User: The target is a Streptomyces serine/threonine protein kinase, possibly just one domain, and the binder is a nanobody.
Target sequence: MLSAAPATASPAPGFLAPDQLPPHASSPWRAGDVTDGLPDPEPFCMDGALPDEPGGTHHRVYGTEYDTGAVQVTVVSRTPEAAGELAARLERRAAGCAADWQAENPDGTADGQDYGTVDAGDSAHVYGVHTAPPESEHGVSLFGIAREGSTVTLVRWAQMGTLDDAPVDAFRGTTATAVHNLRH
Starting nanobody: QVQLQESGGGLVQAGGSLRLSCAASGTTVKNNKMGWYRQAPGKERELVASIRLFDITKYADSVKGRFTISRDNAKNTVYLQMNSLKPEDTAVYYCAVDRGLLLPFSSKYDYWGQGTQVTVSS

Predicted structure:
């Protein structure tokens, strides 16, 4: 019986392996399957910013035995120009994340940091966000946003804590690796 | 809007079994930390069981071996199977979700259900 040939898309971009995330002092990382579409819910501060292109959007979820986790979302855009616009939009969301959270949470506090570019791919940039609700745990996120050609990747690392607890140098390396993996 | 709806509570004789369900809407159960808590009259709410990413589970000592937390991602539902029930298990049982993996941490658990009563008669 002849089946319809599967849509022969370019191979899906490579995703981070669990050992390519910043090392956790007390637990190995585990990774779920690479999954079609967007994660649900969408990553912090990225609601509505990521397209869900059929066959072009994938994600992978990572975790430890603690409240440290990560997610990678990769979007293959139609053109390098569209990918550039998407990357710029995601960077604006990351840069404004603390202020946006603060506006929705007036009784808390938030702080954002721009950790600068990473020398990888066509573009790569790292941001940090700390959120402090008034009567619950503080949270910290690192965002790596990168582009190679028509492909954009977003990596978010997160746990309880503050920006002082965040493994920024290791995460810059993770972001570079995420971009390099897109070609494989 | 995130909503959690518990069901499956009721009256049961000691030694019996019940299965509680927590149907979620407005969020997924798959990637989030889900928990069951219970509160008896005059007592503090206590953790009964939790399940997090990769089905890592945790149980209160008082229920280990008798209770099992699980989830059905296709139905977006979390379960608590309660076997060998004792009168001491009588309480209102609450489902809760913590979405800190994909969203910022804002509390130990972000949202709670309304609760379902479990009454175990001697």
């Amino acid at each position: 019986m002849l089946s319809a040939a599967p849509a022969t898309a370019s191979p899906a971009p490579g995703f981070l392996a669990p050992d390519q995330l910043p090392p956790h002092a007390s637990s190995p990382w585990r990774a779920g399957d690479v999954t079609d579409g967007l994660p649900d819910p969408e990553p912090f501060c990225m609601d509505g910013a990521l397209p869900d292109e059929p066959g072009g959007t994938h994600h992978r979820v990572y975790g430890t035995e603690y409240d440290t986790g990560a997610v990678q979302v990769t979007v293959v855009s139609r053109t390098p120009e569209a990918a550039g616009e998407l990357a710029a939009r995601l960077e604006r969301r990351a840069a404004g994340c603390a202020a946006d959270w603060q506006a929705e949470n007036p009784d808390g506090t938030a702080d954002g940091q721009d950790y600068g570019t990473v020398d990888a791919g066509d573009s790569a940039h790292v941001y940090g966000v700390h959120t402090a609700p008034p009567e619950s745990e503080h949270g910290v996120s690192l965002f790596g946003i990168a582009r190679e050609g028509s492909t954009v990747t977003l990596v978010r690392w997160a746990q309880m804590g503050t920006l002082d607890d965040a493994p920024v140098d290791a995460f810059r390396g993770t972001t570079a690796t995420a971009v390099h993996n897109l070609r494989h | 809007q995130v909503q959690l709806q518990e069901s499956g509570g009721g009256l049961v004789q000691a030694g019996g079994s019940l299965r509680l369900s927590c149907a979620a809407s407005g969020t997924t159960v798959k990637n989030n930390k889900m928990g069951w808590y219970r509160q008896a009259p005059g007592k503090e709410r206590e953790l009964v069981a939790s399940i997090r990413l990769f089905d890592i589970t945790k149980y209160a000592d008082s229920v280990k071996g008798r209770f099992t937390i699980s989830r059905d991602n296709a139905k977006n539902t979390v379960y608590l199977q309660m076997n060998s029930l004792k009168p001491e298990d009588t309480a209102v049982y609450y489902c809760a979700v913590d979405r800190g993996l994909l969203l910022p941490f804002s509390s130990k658990y972000d949202y709670w259900g309304q609760g379902t009563q479990v009454t175990v008669s001697s």
Where is the site?

Advisor: It spans target strands carrying V61, V71 and R156, plus loops around R30, F44, D67 and E137. Numbering is sequential along each chain, without an antibody scheme. Every structure and binding outcome here is computed rather than measured.

User: What does the binder replacement L103G do in CDR3?

Advisor: It is predicted to leave binding about unchanged, so the start remains the reference. Leucine packs against target P41, whereas glycine makes a backbone hydrogen bond to target R156. Binder L101 and L102 lose some packing, so gains and losses may cancel.

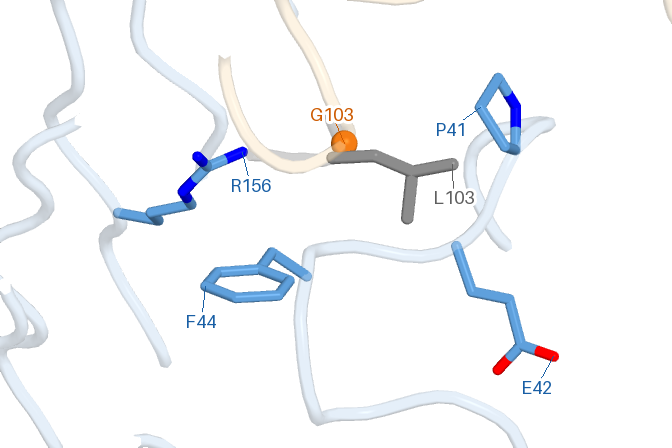
L103G near target P41, F44 and R156, with the old side chain gray, the new one orange and target residues blue. Here and below, any dashes link polar atoms that lie close in one sampled model; the description keeps to bonds found in a majority of the models.

User: And V29I in CDR1?

Advisor: This variant is computed to be favorable and becomes the reference. Neither side chain touches the target steadily, but neighboring T28 gains hydrogen bonds to target D40, while binder R52 loses its salt bridge to target D67. Isoleucine may help indirectly by positioning the loop.

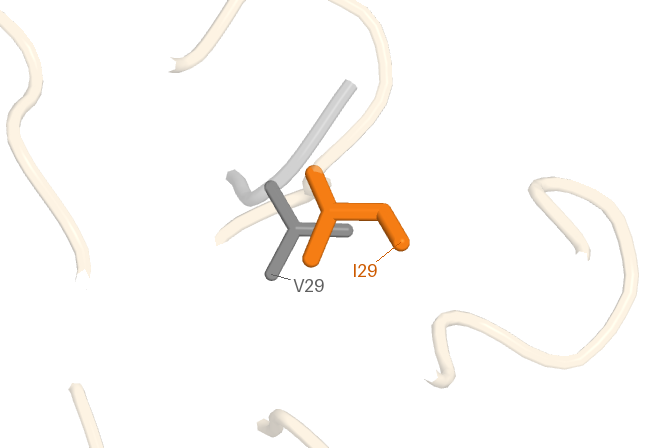
V29I, with no target residue close enough to draw.

User: What about R52A+L103Y+F105E?

Advisor: Predicted binding diminishes. In CDR2, alanine loses arginine's hydrogen bond to the target Y66 backbone. Tyrosine only grazes the target, and glutamate gives up phenylalanine's packing against target Q159 and M160. The pose shifts, and binder L102 loses its backbone bond to target F44. No single replacement can be blamed.

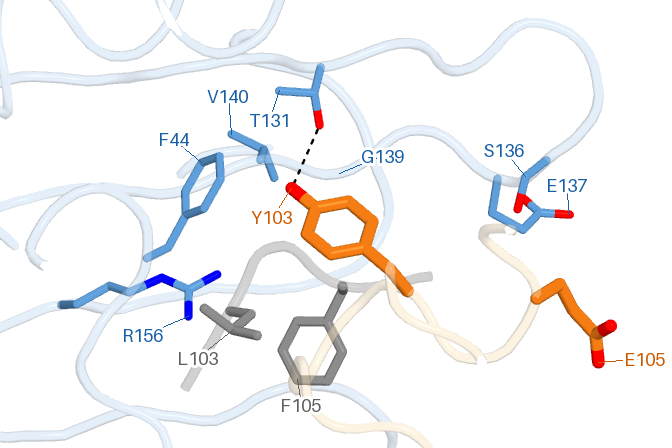
L103Y and F105E near target F44, E137 and R156, with the old binder overlaid on the new pose.

User: How does S106N+S107N fare in CDR3?

Advisor: It is computed to be neutral, so the reference stands. Position 106 only brushes the target either way, while 107 loses its backbone hydrogen bond to target S136. Binder R52 regains its salt bridge to target D67, perhaps compensating.

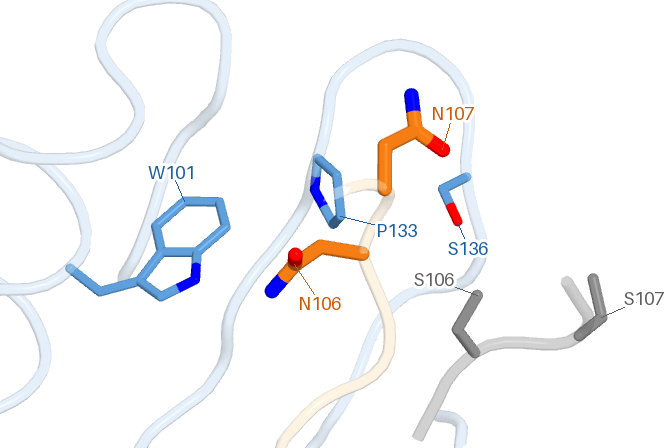
S106N and S107N near target P133 and S136, with the old binder overlaid on the new pose.

User: And F54I+F105L?

Advisor: The pair is predicted to diminish binding greatly. In CDR2, F54 lies across target R30, A31, G32 and G63, but isoleucine reaches only the first two. Leucine at 105 finds no steady contact, and binder L102 loses its hold on target P41 and F44. New salt bridges to target D67 apparently cannot compensate.

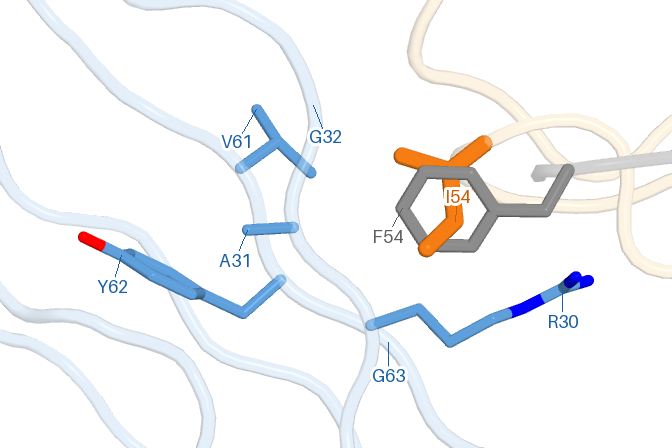
F54I near target R30, A31, G32 and G63.

User: What happens with R52K+F105P?

Advisor: It is predicted to boost binding and becomes the reference. Arginine bonds to the target backbone at Y66, whereas lysine reaches T64, E65 and Y66, its amino group suiting a cluster of carbonyls. Proline trades target Q159 and M160 for E137, H138 and G139, and may stiffen CDR3. Either replacement could be responsible.

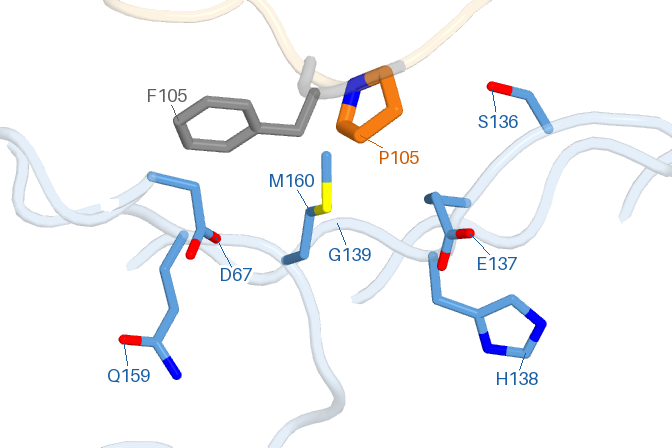
F105P near target E137, H138, G139 and M160.

User: How about F54L+L102Y+P105E?

Advisor: This variant is computed to be strongly unfavorable. Binder L102 packs against target P39, P41, P43 and V71, with backbone bonds to F44 and R156. Tyrosine keeps none of this, perhaps being too bulky. L54 loses target G32 and G63, and E105 exchanges proline's packing for a backbone bond to target S136, so the causes are entangled.

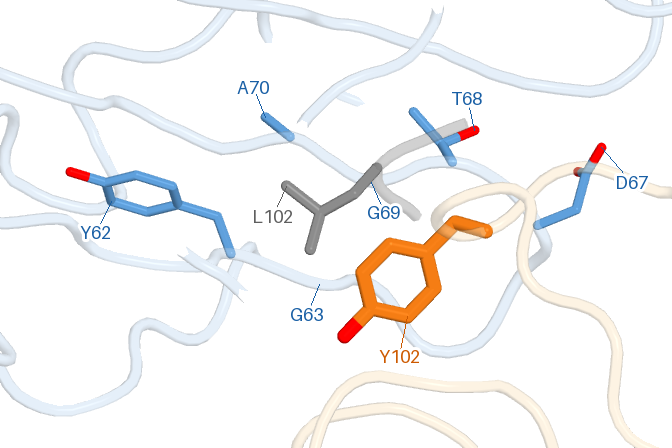
L102Y near target Y62, D67 and G69, with the old binder overlaid on the new pose.

User: And K52H alone?

Advisor: The replacement is computed to be unfavorable. Lysine's hydrogen bonds to the backbone of target T64, E65 and Y66 all vanish. Histidine, shorter and mostly uncharged, probably cannot reach or attract those carbonyls.

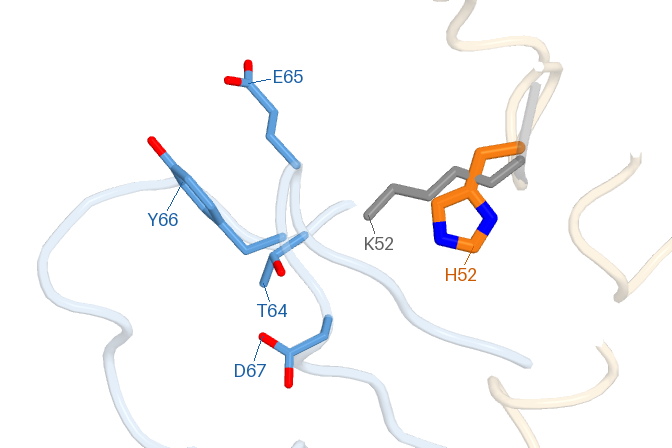
K52H near target T64, E65 and Y66.

User: What does L103G+P104W do?

Advisor: It diminishes predicted binding. Glycine again swaps packing for a backbone bond to target R156. Tryptophan keeps proline's contact with target F44 and adds others, including target W101, but binder L102 and P105 lose packing. Since L103G alone is neutral in the starting design, tryptophan disturbing the loop is the likelier cause.

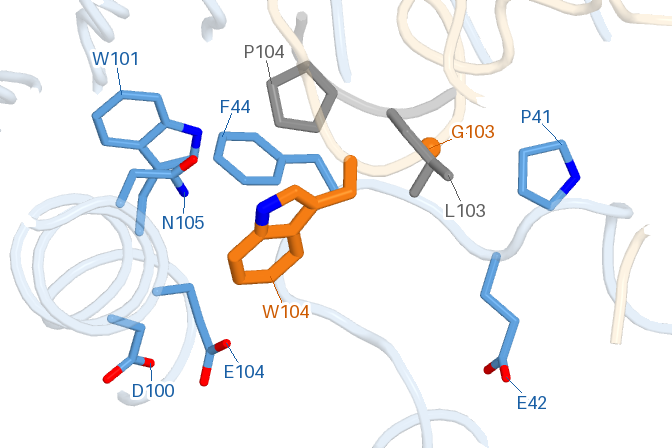
P104W and L103G near target P41, F44 and W101, with the old binder overlaid on the new pose.

User: And F54L+L103M?

Advisor: Binding is predicted to diminish sharply. Leucine at 54 gains target V61 and Y62 but leaves G32 and G63, glycines whose exposed backbone may suit a flat ring. Methionine bonds to target R156 through its backbone but loses packing against P41 and F44. Neither effect is isolated, though every variant lacking F54 so far fares much worse.

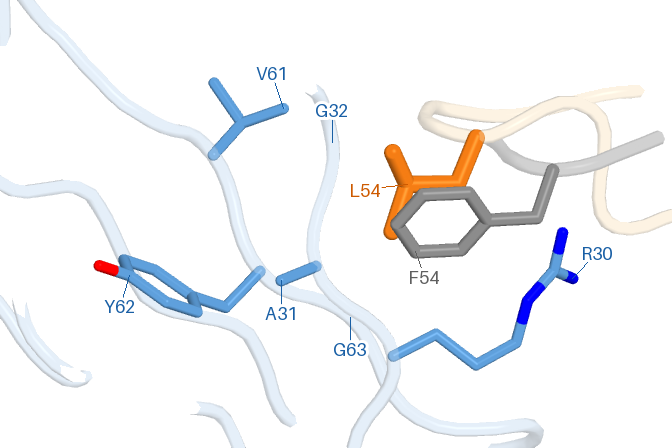
F54L near target R30, G32, V61 and G63.

User: What about L101S in CDR3?

Advisor: It is computed to be highly unfavorable. Leucine rests against target G69 and makes a backbone bond to R156, which serine merely grazes. Binder L102 and P105 also lose contacts, suggesting that the larger hydrophobic side chain seats the whole loop.

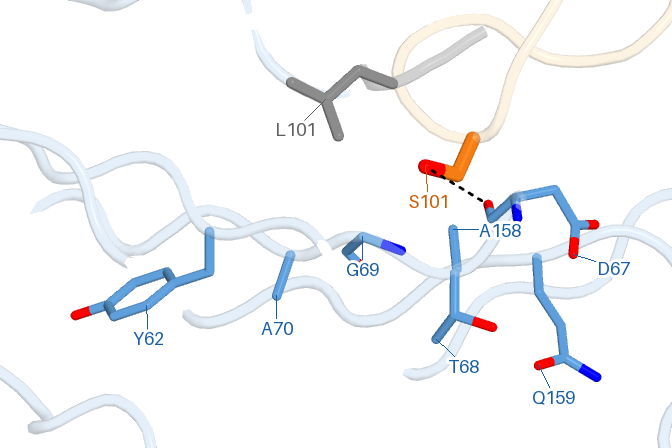
L101S near target D67, G69 and A158.

User: How does P105I compare?

Advisor: The prediction is diminished binding. Isoleucine packs against target M160 instead of E137, H138 and G139, and binder L102 loses target P39. Proline's backbone constraint may matter more here than hydrophobic bulk.

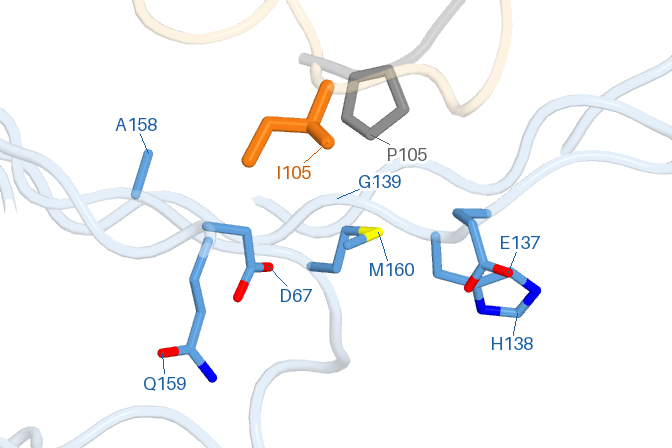
P105I near target E137, G139 and M160.

User: And D98N+L103G+S107R?

Advisor: Together they boost predicted binding, making this the reference. Where serine has no steady contact, R107 forms salt bridges with target D67 and E137 and packs against M160. G103 bonds to target R156, and binder R99 gains a salt bridge to target D40. Position 98 has no steady contact either way, though asparagine removes a negative charge near an acidic surface. Arginine looks important, but the credit remains shared.

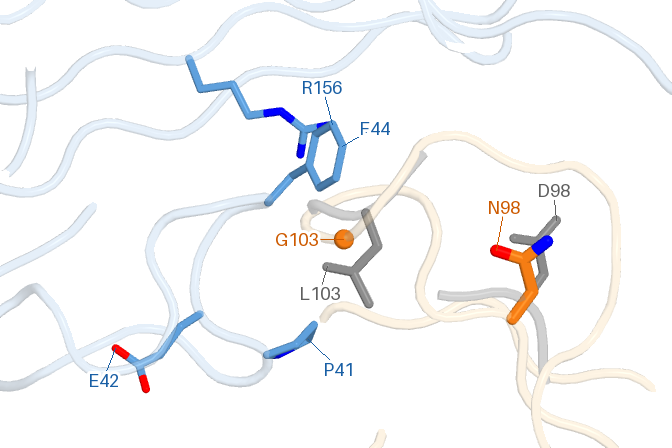
L103G and D98N, with target P41, E42, F44 and R156.

User: What does R107K do?

Advisor: It is computed to be unfavorable. Lysine still packs against target E137 and M160 but loses both salt bridges. Positive charge alone seems insufficient, and arginine's longer reach and broad guanidinium group probably let it span both acids.

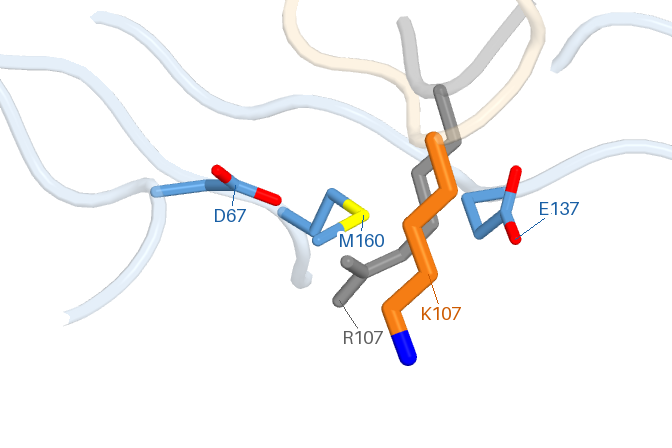
R107K near target D67, E137 and M160.

User: And P104Y?

Advisor: This variant is predicted to diminish binding severely. Tyrosine keeps target F44, adds packing against target W101, and hydrogen-bonds to target E104 and N105. However, binder L102 loses target P39, P41 and its backbone bond to F44. As with tryptophan, extra contacts seem to come at the cost of the loop's fit.

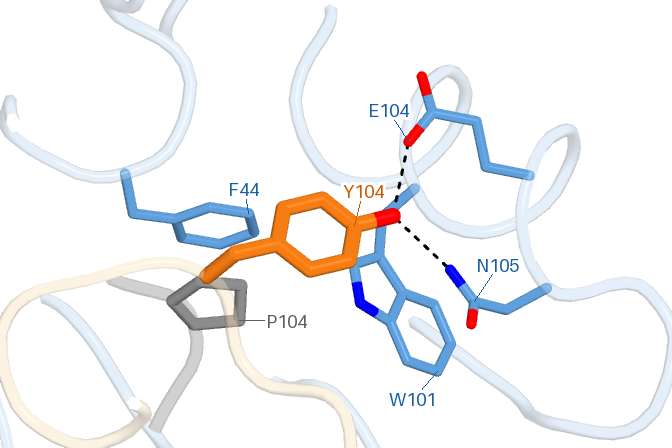
P104Y near target F44, W101, E104 and N105.

User: Which design is best overall, and what does this target want?

Advisor: The best carries V29I+R52K+D98N+L103G+F105P+S107R and is computed to be far more favorable than the start, with a confidently predicted interface.
Final sequence: QVQLQESGGGLVQAGGSLRLSCAASGTTIKNNKMGWYRQAPGKERELVASIKLFDITKYADSVKGRFTISRDNAKNTVYLQMNSLKPEDTAVYYCAVNRGLLGPPSRKYDYWGQGTQVTVSS

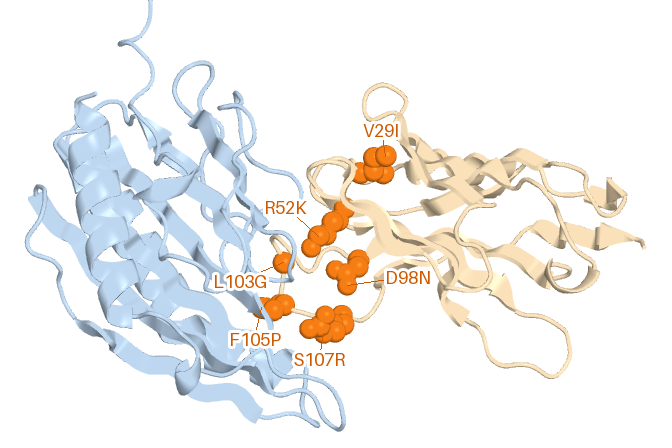
The final complex, with the target pale blue, the binder pale orange and side chains that differ from the start as orange spheres.

The predictions favor a closely fitted CDR3, with leucines at 101 and 102, prolines at 104 and 105, and backbone bonds to target F44 and R156. Glycine is tolerated at 103. Around this core, they favor arginine at 107 between target D67 and E137, lysine at 52 against the target E65 and Y66 backbone, and phenylalanine at 54 over target G32 and G63. Isoleucine at 29 appears to help binder T28 reach target D40.

They disfavor serine at 101, histidine at 52, isoleucine at 105, lysine at 107 and large aromatics at 104. Aliphatic side chains at 54 and tyrosine at 102 also look risky, although they appear only in combinations. Added contacts are not predicted to pay when they unseat binder L102.